# Nanobody substitutions against an Actinomycetes cupin domain-containing protein

The target is a cupin domain-containing protein from Actinomycetes.

Target sequence: MDASDGRRTAVYRIEAQPGEPRLSEAHMPRTAEHLMIGAGRALAGPAGEPVELGPGDYLTHPGDAPHVFQALEPGTSAVIVMEHR

Starting nanobody, numbered sequentially along the chain: QVQLQESGGGLVQPGGSLRLSCAASGDIISLDIVGWYRQAPGHQRELVAVKGSRRFTHYTESVKGRFTISRDNARKMVYLQMNSLKPEDTAVYYCNAVITYRDGGEDEWGVYWGQGTQVTVSS

The two are predicted to dock like this:
């Protein structure tokens, strides 16, 4: 495969049950996280300013600061896309 | 060091009320997310209530209308008012928080748990 052009994208699927908040540390500079809720409800975003998301909701935030994800209902699902710029 | 300590548990009859308290100590800048969780013997720990620093509040379905989470940011306190208690509310209740704190001149973030306080509802 050809060498990358310096940009990288990772896609993660999450299935979660209601539980403790998960705090992720800051990623590399020039990163963005995109989050889309499929089912259920979750609390997500920068640790100091998280928001509630329901089915079909979308959130993007810089990935270079601590952020949280916490499922609030059984059967919560989401897709996370990490983008390096 | 950041610590959380619960209090206010005890034995109560069905239909009664209890107020749990959770005190956060340490060099704390802010309590970003606070919550109460519970674990009955033989069961997984479950979310009871969670509250953000602004208006966000969420309750698990089985406690809606009976339990109220609240916080006092100036005193770094978190509360759970539990009304109309039922035998199925019997559990160890845990305080949990996402906390921003100062360590060595730098801001740090962490998730902290208390030790738990027993609530027993029986006649």
């Amino acid at each position: 495969m050809d060498a990358s052009d310096g940009r990288r994208t990772a896609v993660y699927r999450i299935e979660a049950q209601p539980g403790e908040p998960r705090l992720s540390e800051a990623h590399m500079p020039r990163t963005a996280e995109h989050l889309m809720i499929g089912a259920g409800r979750a609390l997500a975003g920068p640790a100091g300013e998280p928001v509630e998301l329901g089915p079909g909701d979308y959130l993007t935030h810089p990935g270079d600061a601590p952020h949280v994800f916490q499922a609030l209902e059984p059967g919560t699902s989401a897709v996370i896309v990490m983008e390096h710029r | 060091q950041v610590q959380l300590q619960e209090s206010g548990g005890g034995l109560v009859q069905p239909g009664g009320s209890l107020r749990l308290s959770c005190a956060a100590s340490g060099d704390i800048i802010s309590l970003d997310i606070v919550g109460w969780y519970r674990q009955a013997p033989g069961h997984q720990r479950e979310l009871v209530a969670v509250k953000g620093s602004r208006r966000f509040t969420h309750y698990t379905e089985s406690v809606k209308g009976r339990f109220t989470i609240s916080r006092d940011n100036a005193r770094k306190m978190v509360y759970l008012q539990m009304n109309s208690l039922k035998p199925e509310d019997t559990a160890v209740y845990y305080c949990n928080a996402v906390i921003t704190y100062r360590d060595g001149g730098e801001d740090e973030w962490g998730v902290y748990w208390g030790q738990g306080t027993q609530v027993t509802v029986s006649s």

All structures here are computed, and the effect of each sequence change is inferred from a prediction of the interface, with nothing measured.

## p.Phe56Leu/p.Gly110Tyr

The nanobody's Phe56, in CDR2, rests against target Leu43, Glu52 and Leu72, while Gly110 in CDR3 only grazes target Leu23. Replacing both is predicted to hurt binding, so the starting sequence stays. The model finds no reliable pose, and either the lost ring or the added bulk could be responsible.

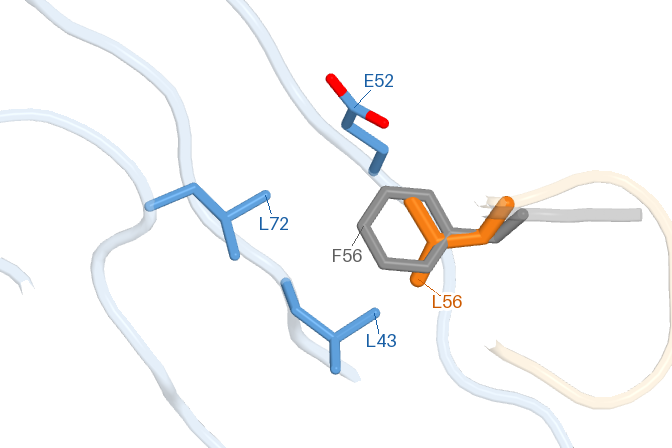
Close-up of p.Phe56Leu with target Leu43, Glu52 and Leu72, showing the old side chain in gray, the new one in orange and target residues in blue. Here and below, any dashes link polar atoms that lie close in one sampled model; the discussion ignores those that don't recur across predictions.

## p.Asp32Asn

Asp32 in CDR1 lies against target loop residues Ala47 and Gly48. With asparagine there, predicted binding is about steady, and the substitution is not kept. Asn32 retains the Ala47 contact. The two side chains are similar in size, and the charge seems to matter little here.

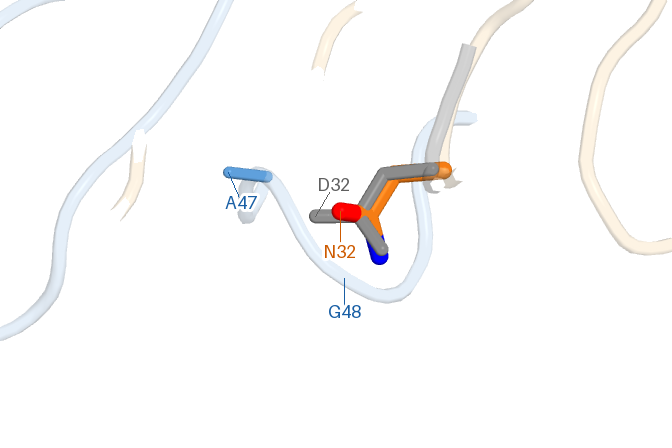
p.Asp32Asn beside target Ala47 and Gly48.

## p.Phe56Tyr

This design adds only a hydroxyl to the ring that touches target Leu43, Glu52 and Leu72. Modelled binding heads downward, and Phe56 stays. No dependable pose emerges. A site flanked by leucines may have neither the room nor a suitable partner for the polar group.

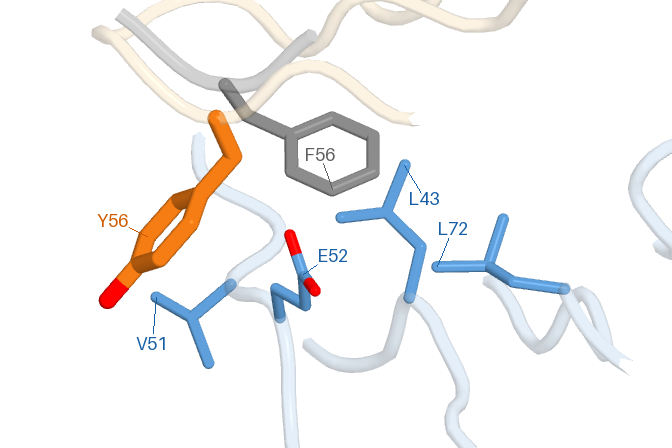
p.Phe56Tyr with target Leu43, Val51, Glu52 and Leu72.

## p.Phe56Tyr/p.Val98Tyr

The same substitution now comes with one at Val98, a CDR3 residue that sits against target Pro21. Once both are made, the predicted interaction is undermined relative to the start, and the pair is dropped.

The nanobody shifts: Tyr56 meets target Leu43 and Pro50, and Tyr98 reaches Leu23. Binder Ser53 gains a hydrogen bond to the target's Gly48 backbone, but His58 loses its bond to the Leu72 backbone and Ile33 leaves Leu43. The new arrangement apparently fails to repay those losses.

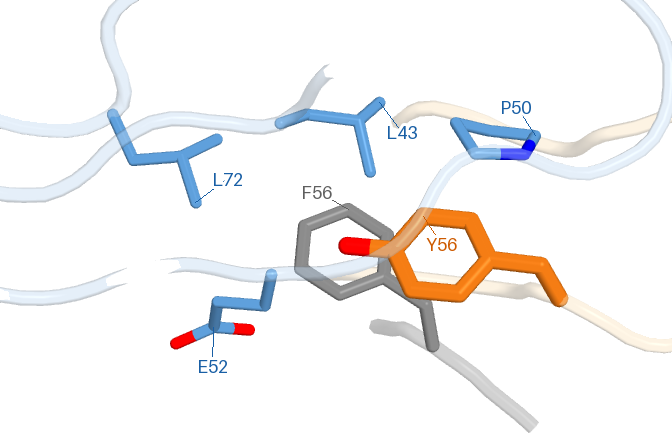
p.Phe56Tyr with target Leu43, Pro50, Glu52 and Leu72.

## p.Trp109Tyr

Now for Trp109 in CDR3, which leans on target Pro66. Tyrosine makes no real difference to predicted binding and is not adopted. It keeps Pro66 and also touches Leu23 and Ala47, so a smaller aromatic seems to fit, though the extra contacts bring no clear benefit.

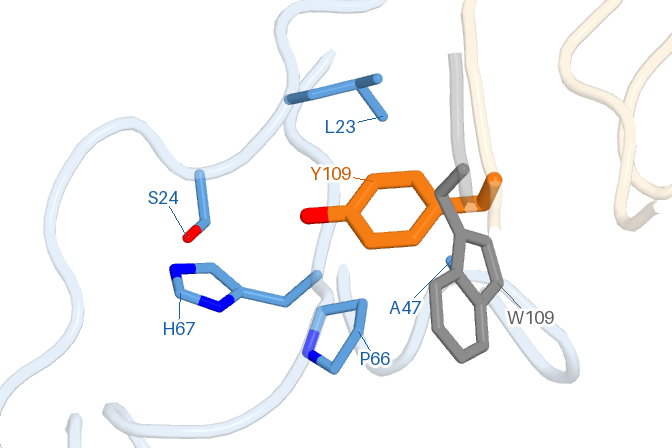
p.Trp109Tyr among target Leu23, Ser24, Ala47, Pro66 and His67.

## p.Ser53Glu

Ser53 in CDR2 just brushes target Gly48. For glutamate, expected binding is lower, so serine stays. The complex cannot be placed with confidence. Repulsion is a plausible cause, since the neighboring target residue, Glu49, is also negative and forms a salt bridge with binder Arg54 in the starting design.

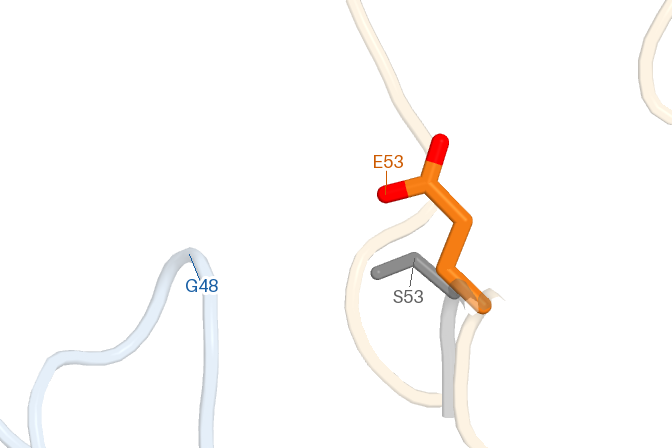
p.Ser53Glu near target Gly48.

## p.Phe56Asn

Here a small amide replaces the ring lying on target Leu43, Glu52 and Leu72. The predicted direction for binding is down, and the starting sequence still leads. There is no trustworthy pose to inspect, but asparagine probably offers too little nonpolar surface to cover the leucines.

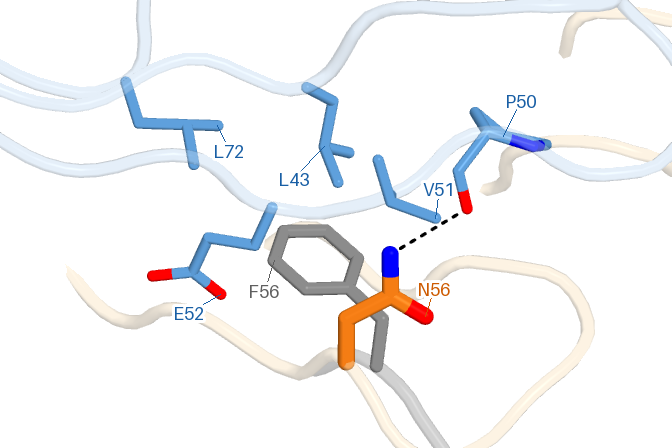
p.Phe56Asn with target Leu43, Pro50, Val51, Glu52 and Leu72.

## p.Gly52Thr

The nanobody's Gly52, in CDR2, has no consistent contact with the target. Once it becomes threonine, the modelled interaction is strengthened, making this the best design so far. Thr52 settles against target Leu43, and binder Ile33 picks up Pro21. The short, branched side chain probably fills space that glycine leaves empty.

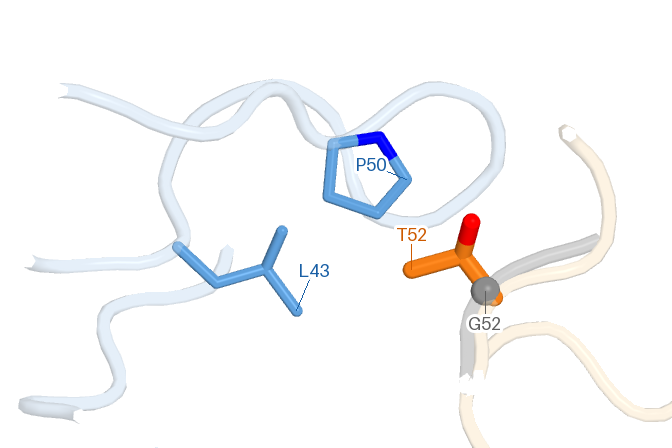
p.Gly52Thr beside target Leu43 and Pro50.

## p.Asp32Asn/p.Ile33Val

On the Thr52 background, Asp32 touches target Ala47 and Gly48, and its CDR1 neighbor Ile33 touches Pro21, Leu43, Pro50 and Val68. Changing both leaves predicted binding much as it is, and neither is kept. Asn32 holds the same contacts, while Val33 retains only Leu43 and Pro50. Binder Val98 now meets Val68, which may compensate.

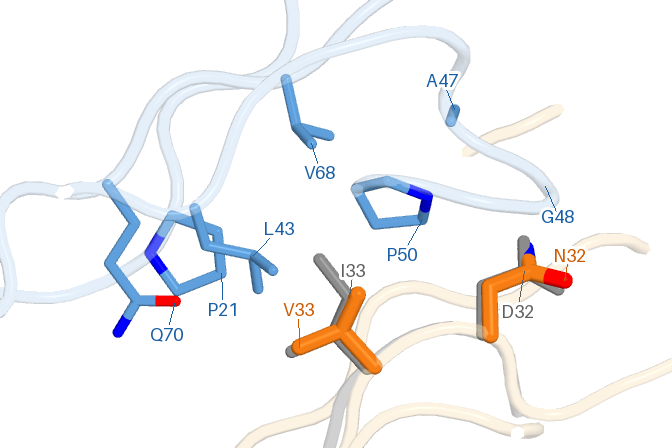
p.Ile33Val and p.Asp32Asn with target Pro21, Leu43, Ala47, Gly48, Pro50, Val68 and Gln70.

## p.Ile33Leu/p.Val111Asp

Ile33 sits among target Pro21, Leu43, Pro50 and Val68, and Val111 in CDR3 rests on Leu23. For this pair, computed binding is far lower than for the best design so far, and it is discarded. No convincing pose remains. A charge against Leu23 could be costly, as could leucine's different branching, and this design cannot separate the two.

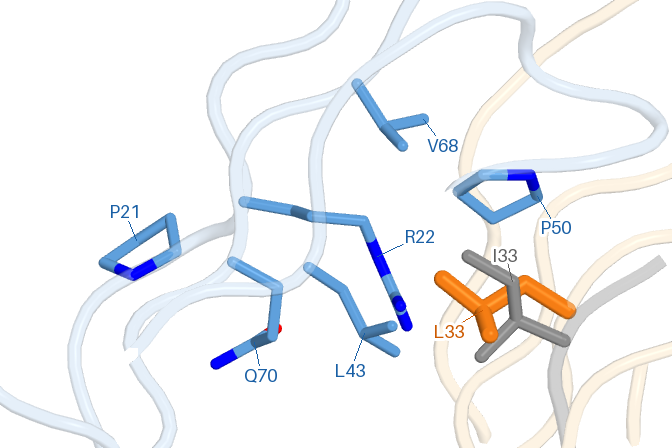
p.Ile33Leu with target Pro21, Arg22, Leu43, Pro50, Val68 and Gln70.

## p.Thr52Ser

Serine removes a methyl group from Thr52, which contacts target Leu43. Predicted binding moves downward, so threonine stays. Ser52 merely skims Pro50, and binder Ile33 loses Pro21. This suggests that threonine's nonpolar bulk matters and a hydroxyl alone is not enough.

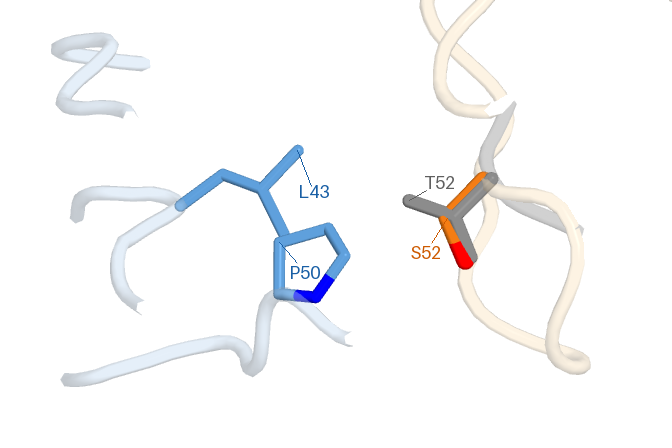
p.Thr52Ser beside target Leu43 and Pro50.

## p.Thr52Trp

This design puts a large ring in place of the threonine on target Leu43. The predicted interaction is weakened, and Thr52 is retained. Trp52 reaches target Leu43, Pro50 and Glu52, and binder Tyr37 gains a hydrogen bond to the Gly19 backbone. However, binder Phe56 loses Leu43, Asp32 loses Gly48 and Ile33 loses Pro21. Tryptophan seems to win its contacts by crowding out its neighbors.

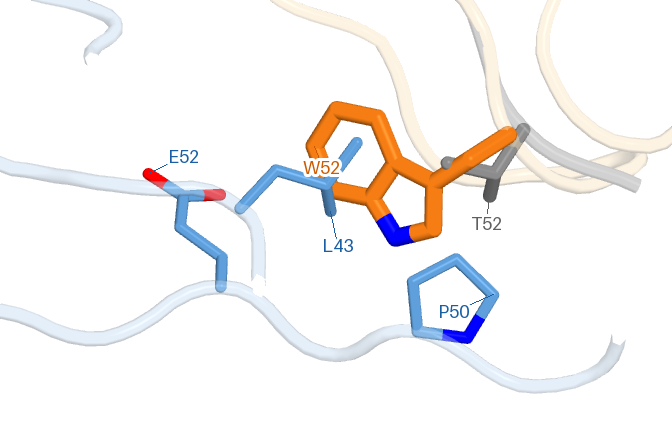
p.Thr52Trp with target Leu43, Pro50 and Glu52.

## p.Ile33Val/p.Asn96Ser

Next, Ile33, which contacts target Pro21, Leu43, Pro50 and Val68, is shortened along with Asn96, a CDR3 residue lightly touching Glu20 and Pro21. This is predicted to hurt binding badly, and the design is set aside without a reliable pose. Val33 is tolerated alongside Asn32, so suspicion falls on Ser96 or the combination. Asn96's faint contacts do not explain so large a loss.

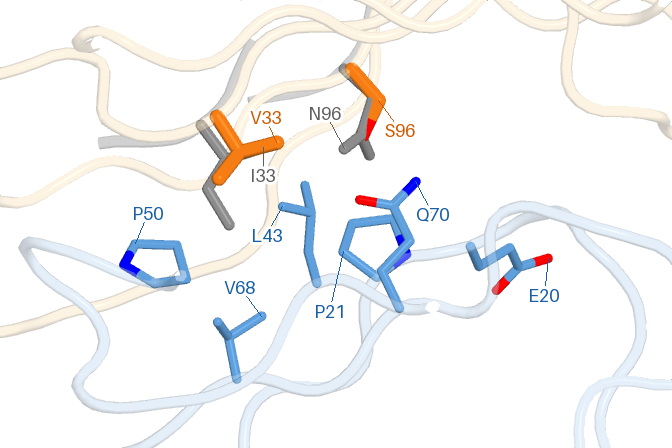
p.Ile33Val and p.Asn96Ser with target Glu20, Pro21, Leu43, Pro50, Val68 and Gln70.

## p.Asp32Asn/p.Ser53Arg

Asp32 lies on target Ala47 and Gly48, and Ser53 is at the edge of Gly48. With both substituted, predicted binding is higher. This becomes the best design so far, carrying Asn32, Thr52 and Arg53.

The contacts explain little: Asn32 only grazes the loop and Arg53 has no stable partner, although binder Trp109 gains Gly48. A more positive binder surface may suit the region around target Glu49, but neither substitution can be credited alone.

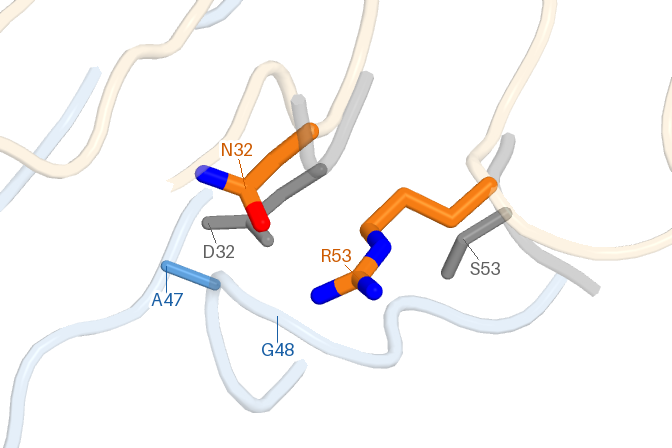
p.Asp32Asn and p.Ser53Arg near target Ala47 and Gly48.

## p.Ile33Val

This time Ile33, still touching target Pro21, Leu43, Pro50 and Val68, is shortened by itself. Modelled binding moves neither clearly up nor down, and isoleucine stays. Val33 keeps Leu43 and Pro50, which may be the contacts that matter most here. Elsewhere, binder Asn32 gains Gly48 and Trp109 loses Leu23.

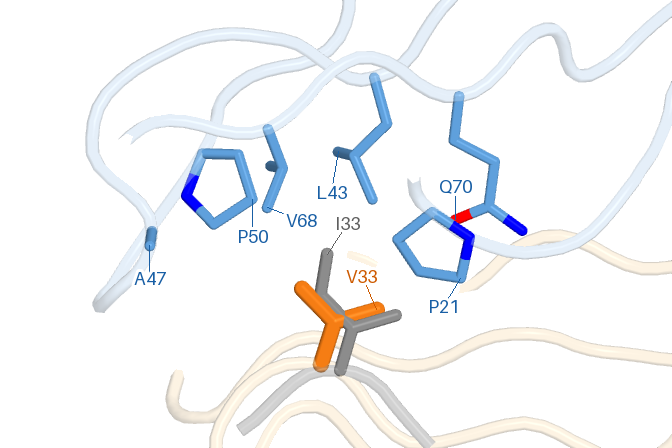
p.Ile33Val with target Pro21, Leu43, Ala47, Pro50, Val68 and Gln70.

## p.Trp109Tyr

In the best design so far, Trp109 touches target Leu23, Ala47, Gly48 and Pro66. Once tyrosine replaces it, the predicted interaction is strengthened, and the substitution is carried forward.

Tyr109 keeps all but Gly48. Binder Asn32 now hydrogen-bonds to the Ala47 backbone and sits against Gly48 and Pro50, while Ile33 gives up Pro21 and Val68. The smaller ring may leave Asn32 room to settle, which could explain why the same substitution is neutral in the starting sequence.

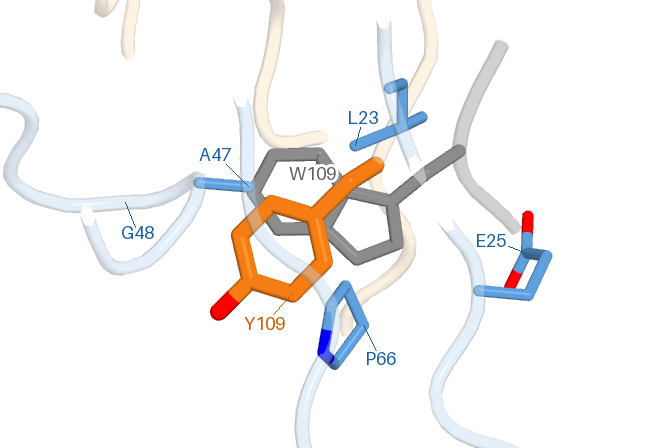
p.Trp109Tyr among target Leu23, Glu25, Ala47, Gly48 and Pro66.

## p.Ile28Val/p.Ile99Val

Neither Ile28 in CDR1 nor Ile99 in CDR3 has a lasting target contact. Trimming both is not expected to change binding much, and the pair is not kept. The valines also stay off the target, which probably accounts for the result, although binder Val50 picks up Leu72.

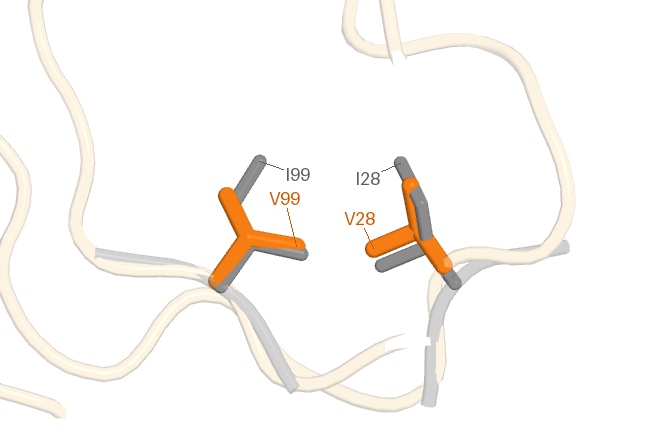
p.Ile28Val and p.Ile99Val, with no target residue close enough to draw.

## p.Ile29Val

Ile29 in CDR1 likewise makes no regular contact. For valine, predicted binding holds roughly steady, so Ile29 remains. Val29 does not engage the target either, and target Val68 simply trades binder Val98 for Ile33, apparently an even exchange.

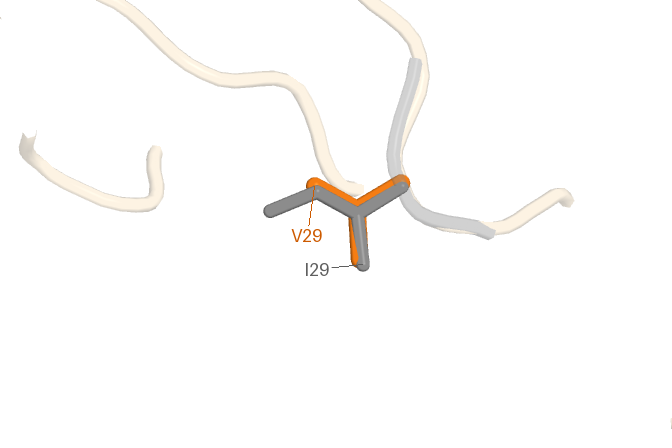
p.Ile29Val, with no target residue near enough to show.

## p.Phe56His/p.Tyr109Lys

Phe56 covers target Leu43, Glu52 and Leu72, and Tyr109 covers Leu23, Ala47 and Pro66. With both replaced, predicted binding trends downward, and the design is dropped.

His56 touches Leu43, Val51 and Glu52 but misses Leu72, and Lys109 misses Leu23. Binder Leu47 also leaves Leu72, and Asn32 loses its hydrogen bond, although Ile33 regains Pro21 and Val68. Poorer coverage of the leucines is a likely cause, but the blame cannot be divided.

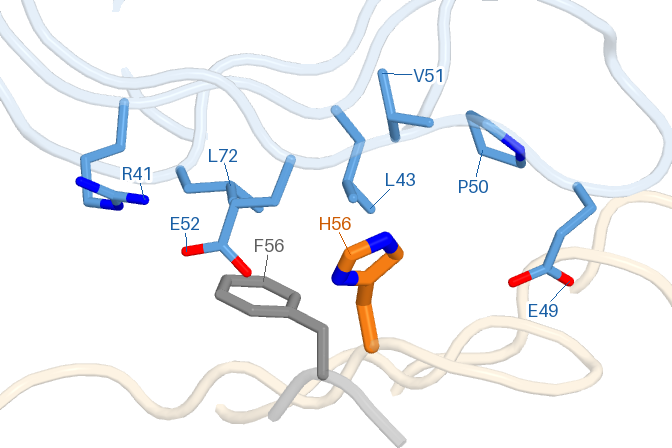
p.Phe56His with target Arg41, Leu43, Glu49, Pro50, Val51, Glu52 and Leu72.

## The best design and what the target favors

The overall best is p.Asp32Asn/p.Gly52Thr/p.Ser53Arg/p.Trp109Tyr, with a confidently modelled interface and far better predicted binding than the start.

Final sequence: QVQLQESGGGLVQPGGSLRLSCAASGDIISLNIVGWYRQAPGHQRELVAVKTRRRFTHYTESVKGRFTISRDNARKMVYLQMNSLKPEDTAVYYCNAVITYRDGGEDEYGVYWGQGTQVTVSS

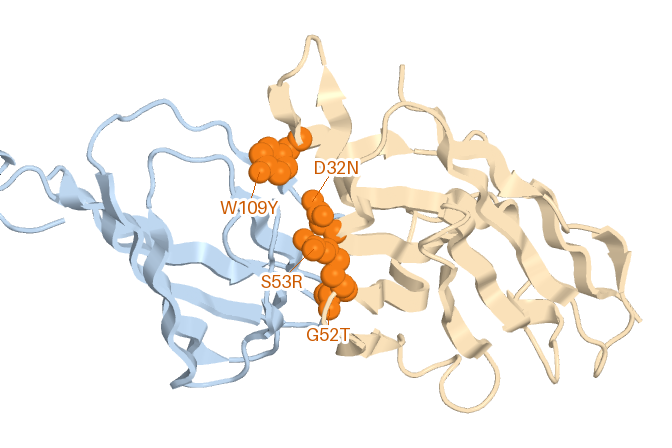
The whole final complex, with the target in pale blue, the binder in pale orange and side chains that differ from the start as orange spheres.

The predictions favor closely fitted nonpolar packing on target Leu43, Pro50 and Leu72. That means phenylalanine at binder position 56, threonine at 52, and isoleucine or valine at 33. In CDR3, Val98 covers target Pro21 and Val68, and tyrosine at 109 suits Leu23, Ala47 and Pro66 once the other substitutions are present.

Along the target's Ala47 to Glu49 loop, they favor neutral or positive hydrogen-bond donors. In the final model, Asn32 bonds to the Ala47 backbone, while Arg53 bonds to the Gly48 backbone and forms a salt bridge with Glu49. Binder His58 and Tyr37 hydrogen-bond to the Leu72 backbone and Gln70 respectively, and framework Leu47 and Trp113 rest on Leu72 and Glu20, though none of these four is tested by substitution.

The predictions argue against replacing Phe56, even with tyrosine, against going smaller or much larger than threonine at 52, and against glutamate at 53. Asp111 and Ser96 also warrant caution, although each appears only alongside a substitution at 33.